# Fitting a minibinder to an Lrp/AsnC ligand binding domain

A phenylalanine on one of the target's strands anchors this site: its backbone pairs with the binder's first strand, while its ring meets the binder's fourth helix. The target is a bacterial Lrp/AsnC ligand binding domain-containing protein, and the binder has 89 residues.

Target sequence: MITAIVTLSCEVGKVHTVAEELVACPGIAEVYSISGEFDIMAMVRVKEYDDLATTVTEGIAAIDGITSTRTNMAFRCYCKQNMERVWGEFIGDGE

Starting binder: HNGGEKVFIASVSDRNLLRMARLFRSLLALGDDLVMSKEQKAEFRSIAESIIKQNPDLLALSDEGKKEFMTVFAHEFLANVLEVKKARQ

This is the structural model for those sequences.
Amino acid sequence: MITAIVTLSCEVGKVHTVAEELVACPGIAEVYSISGEFDIMAMVRVKEYDDLATTVTEGIAAIDGITSTRTNMAFRCYCKQNMERVWGEFIGDGE
Amino acid sequence: HNGGEKVFIASVSDRNLLRMARLFRSLLALGDDLVMSKEQKAEFRSIAESIIKQNPDLLALSDEGKKEFMTVFAHEFLANVLEVKKARQ
């Protein structure tokens, strides 16, 4: 399961309308009205990176009233120190 | 008690999201041992380097720190490929 956080700024008076359209968008799990630099935080939860790209670049991008977006992802490993060797053996980064 | 966890947070551009999706699809077509081609490995490295350049906190890391980011990114990317392949059995 892939999770991304999309933070959005909206045109004045458009936050409610944009939030309603986001809720209807495939791949959007949660929508929050927030305070601060951005107006909305949308949680994206999908199984494949193709669905993430579609949600962000087509679904969210199609909504009128959005002035900016930012997509953040967390990259995690709950592994011990051996993971750097796994990368070298399978991907061939060569470092 | 939480030793060994590695976490990086990055802003990812729309272009890099599309590149990741394309690469992900190509990896789903591989066998269960995920033997990647030279071209697939090069594309993954290129995406990771592009993300580093677009994030000041990552760009400021030492060479070792950047390698660590790329390794964590690879591990999570491949884990998601394996999760989808398992679900399709």

None of these binders has been made or assayed, so all structures and binding effects are predictions. Each candidate is compared with the parent sequence, the best design up to that point.

## The paired strand and nearby helices

The opening candidate changes F to A at position 8, where the binder's strand shares a backbone hydrogen bond with target F75. Does this tend to improve or spoil binding?

Prediction: It tends to spoil it. That bond survives, but binder E5, K6 and V7 lose their hold on target Y78, C77 and R76, despite gains elsewhere. The ring may help position the beginning of the strand.

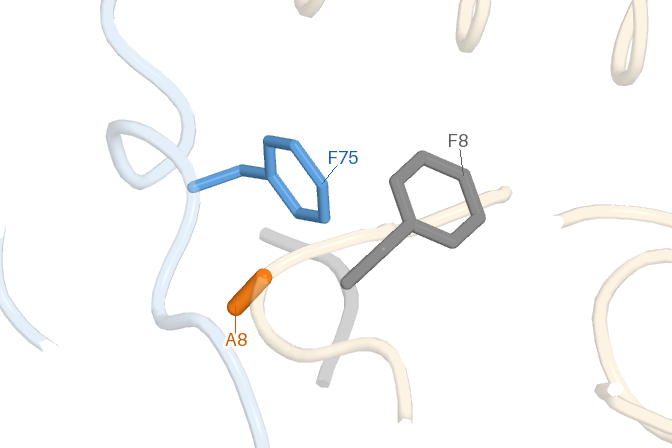
F to A at position 8 beside target F75, with the old side chain gray, the new one orange and target residues blue. Only one of the repeated predictions is pictured each time, with dashes for its possible hydrogen bonds; a bond that most other predictions lack is treated as absent in the text.

Binder F44, in the second helix, has no steady contact with the target. Is binding enhanced by F to R at position 44?

Prediction: No, it is essentially unaltered. Arginine hydrogen-bonds to the backbone of target F90, but the cost of drawing a charged group out of water may cancel the benefit.

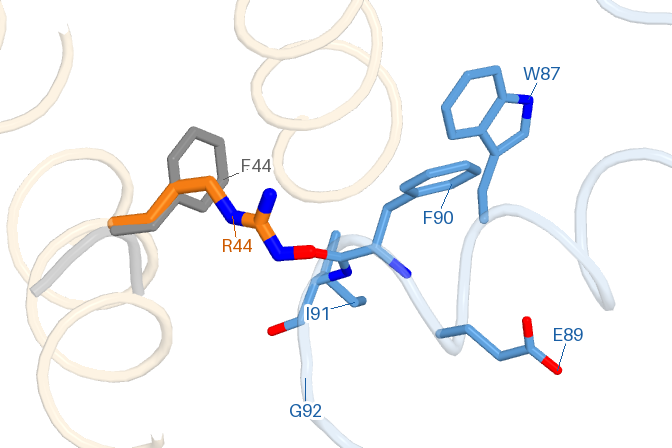
F to R at position 44, with target E89, F90 and I91.

In the first helix, binder L17 nestles against target L52, A53, V56 and T71. What happens to binding with L to I at position 17?

Prediction: It improves, and this candidate becomes the parent sequence. Isoleucine keeps those partners except target V56, while new contacts include binder V12 with target F75 and binder H75 with target V86. Branching closer to the backbone may let the surrounding interface settle more snugly.

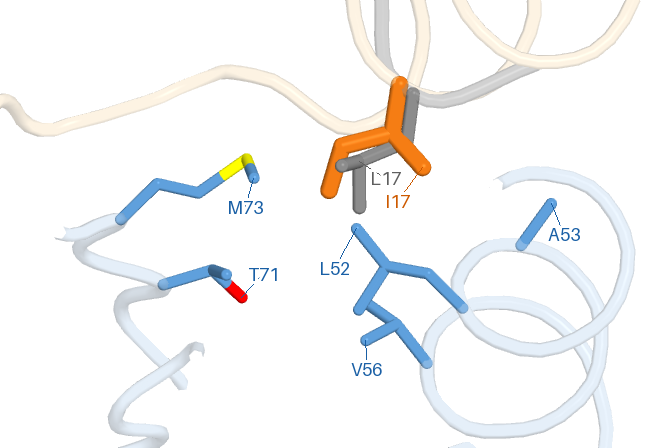
L to I at position 17, with target L52, A53, V56 and T71.

## The edges of the interface

Binder V84, late in the fourth helix, rests against target K47 and E48. How does V to W at position 84 fare against the parent sequence?

Prediction: It fares far worse. Tryptophan touches only target E48, and the salt bridge from binder R88 to that glutamate disappears. The bulky ring probably displaces the end of the helix.

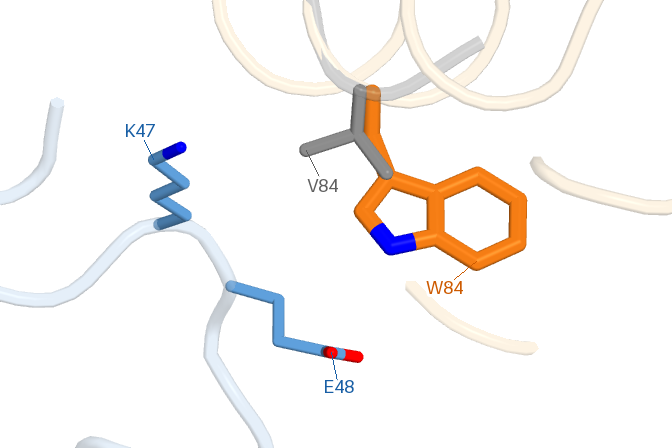
V to W at position 84, with target K47 and E48.

On the strand, binder V7 lies against target R76. Is V to L at position 7 an improvement?

Prediction: No, it is roughly equal, so valine stays. Leucine meets the same arginine, suggesting that either aliphatic side chain covers it adequately.

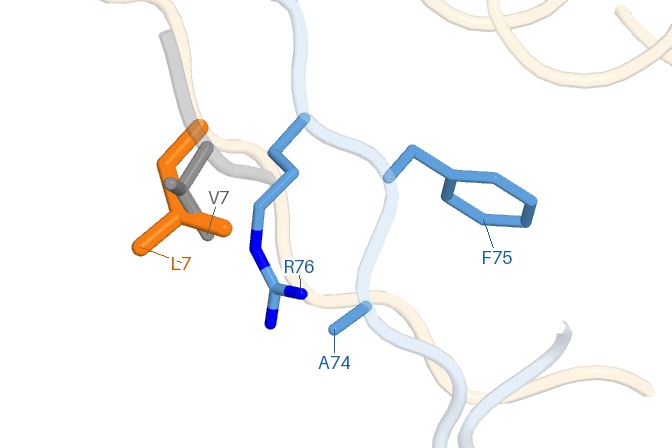
V to L at position 7, with target A74, F75 and R76.

Binder K6 pairs through its backbone with target C77. Does K to W at position 6 tend to help or harm binding?

Prediction: It tends to harm it severely. The pairing persists, but binder E5 loses its hydrogen bond to target Y78, and binder V12 parts from target F75. A rigid ring in place of flexible lysine may disturb how the strand sits.

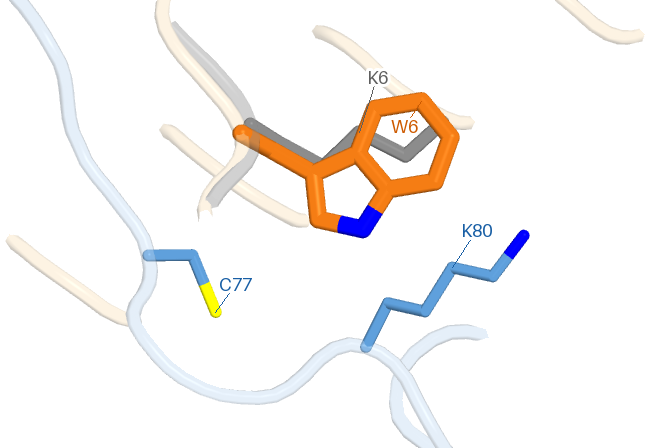
K to W at position 6, with target C77 and K80.

## Facing the target's C-terminal helix

Binder T71, in the fourth helix, touches target M83 and V86. Does T to A at position 71 enhance binding?

Prediction: No, it is essentially unchanged. Alanine retains target M83, although binder M36, F44 and A74 all leave target F90. These contacts apparently contribute little.

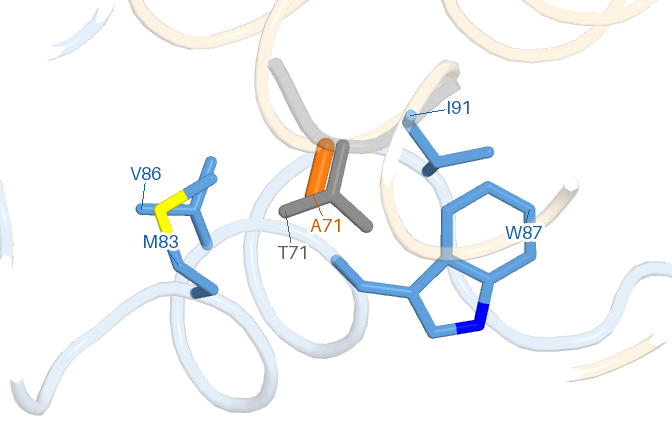
T to A at position 71, with target M83, V86 and W87.

A turn earlier, binder K67 leans on target W87. What happens with K to W at position 67?

Prediction: Binding stays roughly the same. The new ring lies against target G88 and G92, and binder A74 takes over the contact with target W87. Gains and losses around the interface seem to balance.

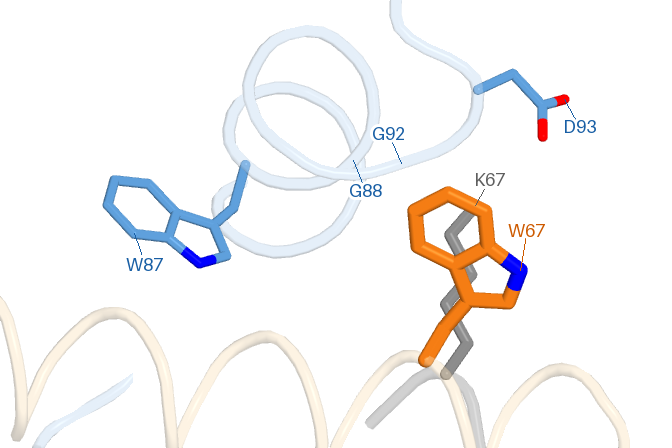
K to W at position 67, with target W87, G88 and G92.

## Around the central phenylalanine

Binder A10 makes a backbone hydrogen bond with target M73. How does A to V at position 10 compare with the parent sequence?

Prediction: It fares about equally. Valine keeps the bond and reaches target F75, but binder V12 loses that ring and binder M20 loses target M73. One hydrophobic contact appears to substitute for others.

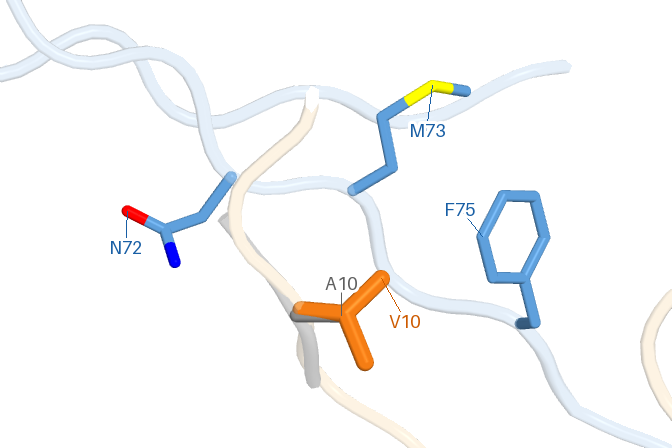
A to V at position 10, with target N72, M73 and F75.

From the fourth helix, binder E76 touches target F75. Is E to L at position 76 an improvement?

Prediction: No, it is a step backward. Leucine touches both target F75 and R76, yet binder A21 separates from target Y49 and D50. Extra local packing may come at the expense of the first helix's fit.

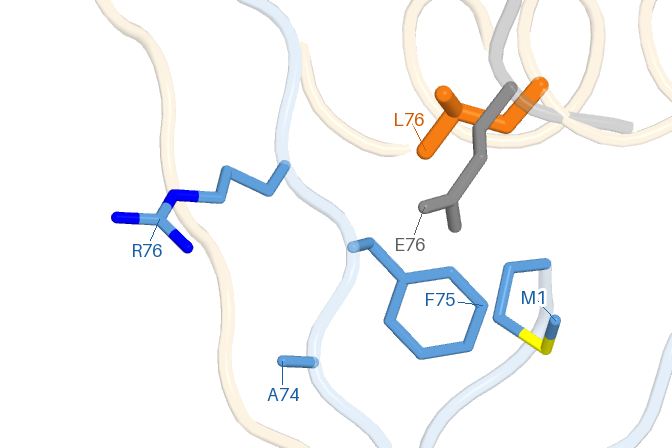
E to L at position 76, with target F75 and R76.

The parent sequence still has A10, paired with target M73. Does A to P at position 10 tend to improve or spoil binding?

Prediction: It seems to do neither. Proline has no amide hydrogen to donate, but its carbonyl can accept one, and a backbone bond to target M73 remains. Like valine, it gains target F75 as binder V12 loses it, probably an even trade.

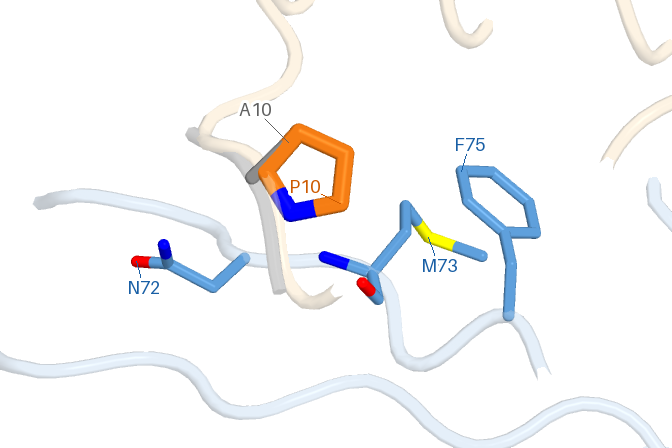
A to P at position 10, with target N72, M73 and F75.

## Along the target's helices

Binder F77, in the fourth helix, sits against target Y49. Is binding enhanced by F to N at position 77?

Prediction: No, it is diminished. Asparagine still touches the tyrosine and adds a hydrogen bond to it, while contacts with the target's C-terminal helix rearrange. A small polar group probably cannot replace the hydrophobic cover of the ring.

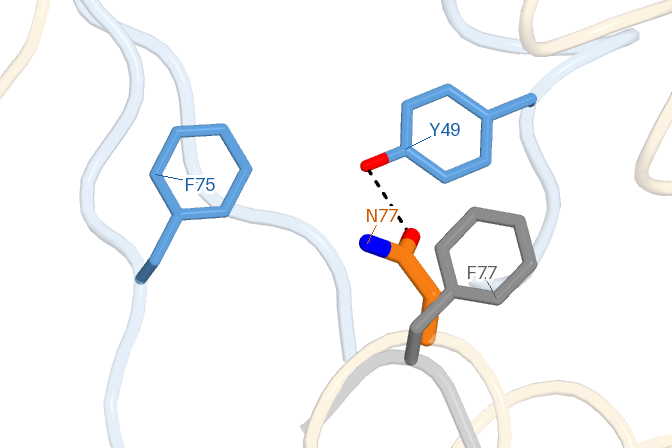
F to N at position 77, with target Y49 and F75.

Binder H75 contacts target C77, C79 and V86. What happens to binding with H to K at position 75?

Prediction: It gets weaker. Lysine keeps only target C77, and binder E5 loses its hydrogen bond to target Y78. The compact ring seems to bridge the target's strand and helix better than a flexible, charged chain.

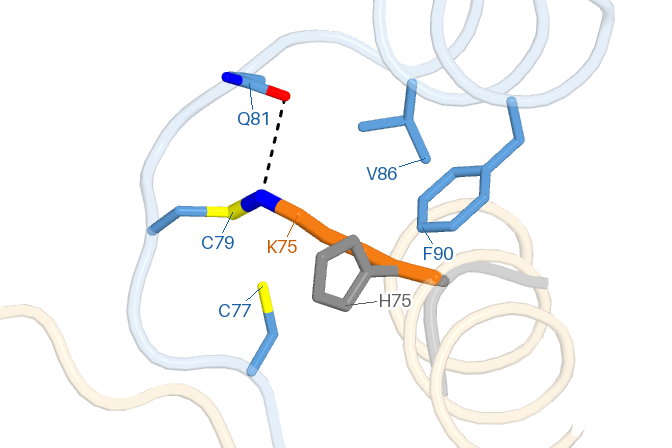
H to K at position 75, with target C77, C79 and V86.

In the first helix, binder L18 meets target T57. How does L to K at position 18 fare?

Prediction: It fares worse. Lysine meets the same threonine and nothing else shifts, so the contacts do not explain the result.

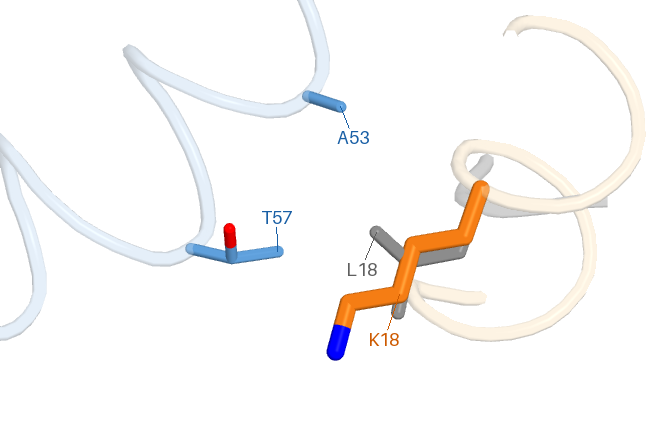
L to K at position 18, with target A53 and T57.

Binder K67 still rests on target W87. Does K to L at position 67 improve on the parent sequence?

Prediction: No, the two are roughly equal. Leucine keeps the same contact. Together with the tryptophan candidate, this suggests that a positive charge is dispensable here.

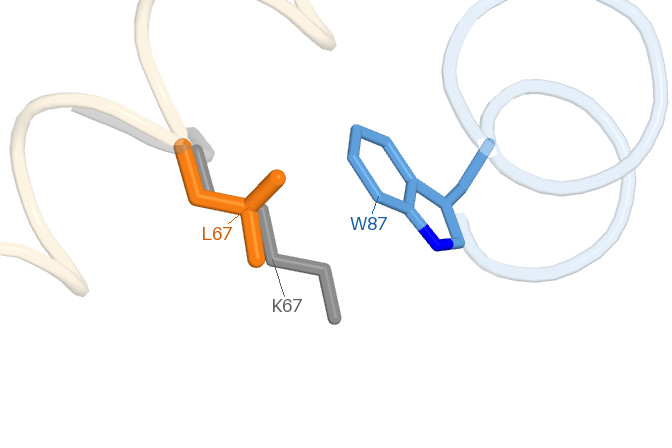
K to L at position 67, with target W87.

## The tyrosine patch and the adjoining strand

Binder F24, in the first helix, lies against target E48 and Y49. Does F to Q at position 24 tend to improve or spoil binding?

Prediction: It tends to improve it, and the mutation joins I17 in the parent sequence. Glutamine stays against target Y49 and hydrogen-bonds to its backbone, while binder N80 shifts from target M1 to I2, K47 and Y49. Backbone groups near the start of a helix often lack partners, which may explain why a polar side chain suits this spot.

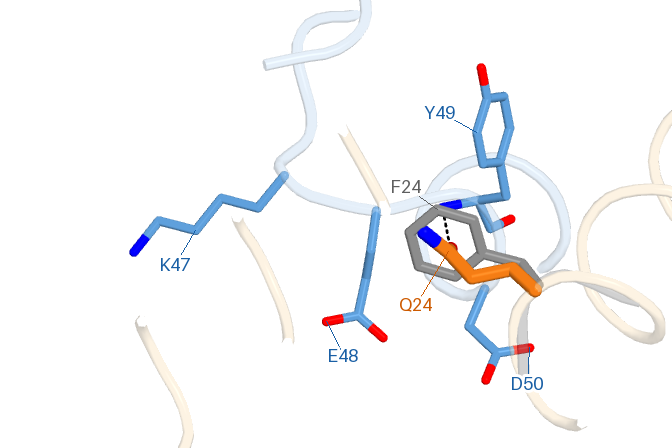
F to Q at position 24, with target K47, E48, Y49 and D50.

Binder Q24 now touches target Y49 and bonds to its backbone. Is binding enhanced by Q to E at position 24?

Prediction: No, it is essentially unaltered, so glutamine stays. Glutamate bonds to the backbones of target Y49 and D50 but brings its negative charge near target E48. Repulsion plausibly offsets the added bonding.

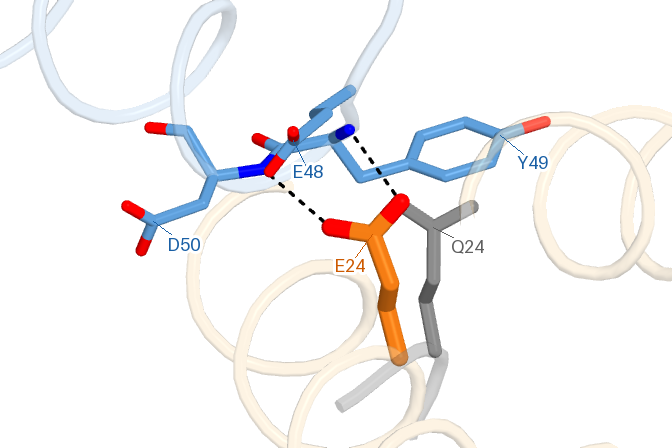
Q to E at position 24, with target E48, Y49 and D50.

Binder F77 also contacts target Y49 in this parent sequence. What happens with F to I at position 77?

Prediction: Very little; binding is roughly unchanged. Isoleucine maintains the tyrosine contact. Set beside the asparagine result in the earlier parent sequence, this suggests that hydrophobicity matters more here than aromaticity.

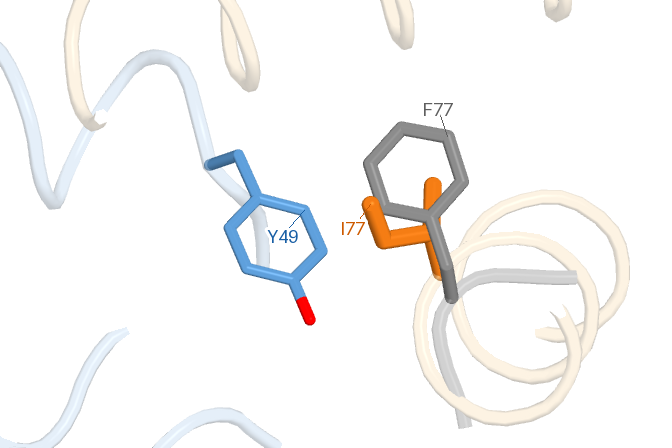
F to I at position 77, with target Y49.

At the end of the strand, binder S11 only grazes target R70, T71 and N72. Is S to Q at position 11 an improvement?

Prediction: No, it is about level. The longer side chain settles against target R70, but contact with a flexible arginine may be worth little.

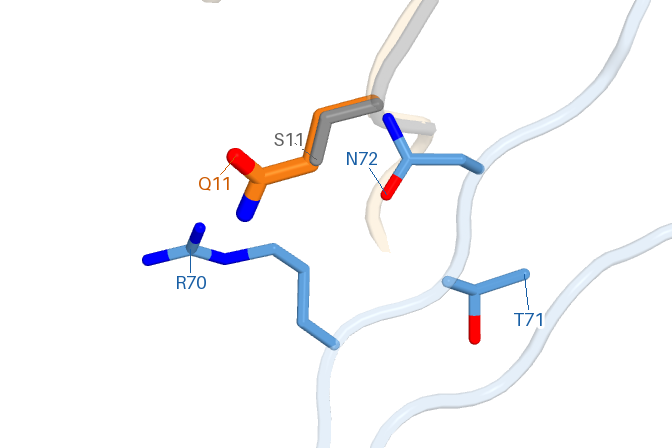
S to Q at position 11, with target R70, T71 and N72.

## The whole interface

The best design carries L to I at position 17 and F to Q at position 24. It is predicted to bind far better than the starting binder, and its interface is modelled with confidence.

Final binder: HNGGEKVFIASVSDRNILRMARLQRSLLALGDDLVMSKEQKAEFRSIAESIIKQNPDLLALSDEGKKEFMTVFAHEFLANVLEVKKARQ

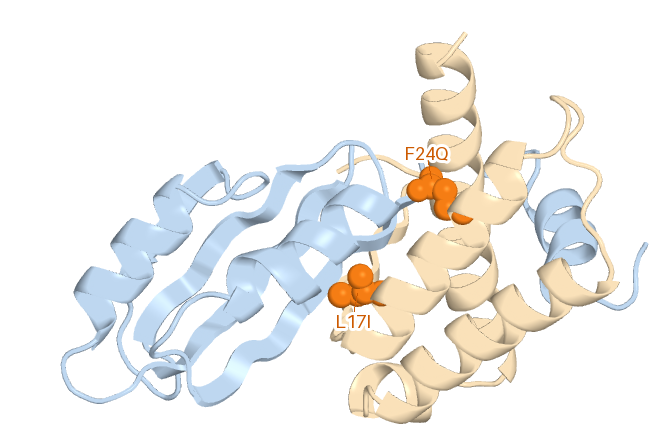
The final complex, with the target pale blue, the binder pale orange and the changed side chains, I17 and Q24, as orange spheres.

The predictions favor a binder whose positions 6, 8, 10 and 12 pair through the backbone with target C77, F75, M73 and T71. Side chains matter along this strand too: phenylalanine is preferred to alanine at position 8, and lysine is strongly preferred to tryptophan at 6. Binder V12, F69, V72 and F73 give target F75 a hydrophobic surround, though no candidate varies them.

In the binder's first helix, the predictions favor isoleucine at 17 against target L52 and A53, leucine over lysine at 18, and a side chain at 24 that can hydrogen-bond to the backbone of target Y49. In the fourth helix, they favor histidine over lysine at 75, glutamate over leucine at 76, a hydrophobic residue at 77, and compact valine at 84 beside the salt bridge from binder R88 to target E48.

Binder positions 7, 10, 11, 44, 67 and 71 accept the mutations tried with little predicted effect. The changes most worth avoiding are tryptophans at positions 6 and 84, where added bulk brings the largest predicted losses.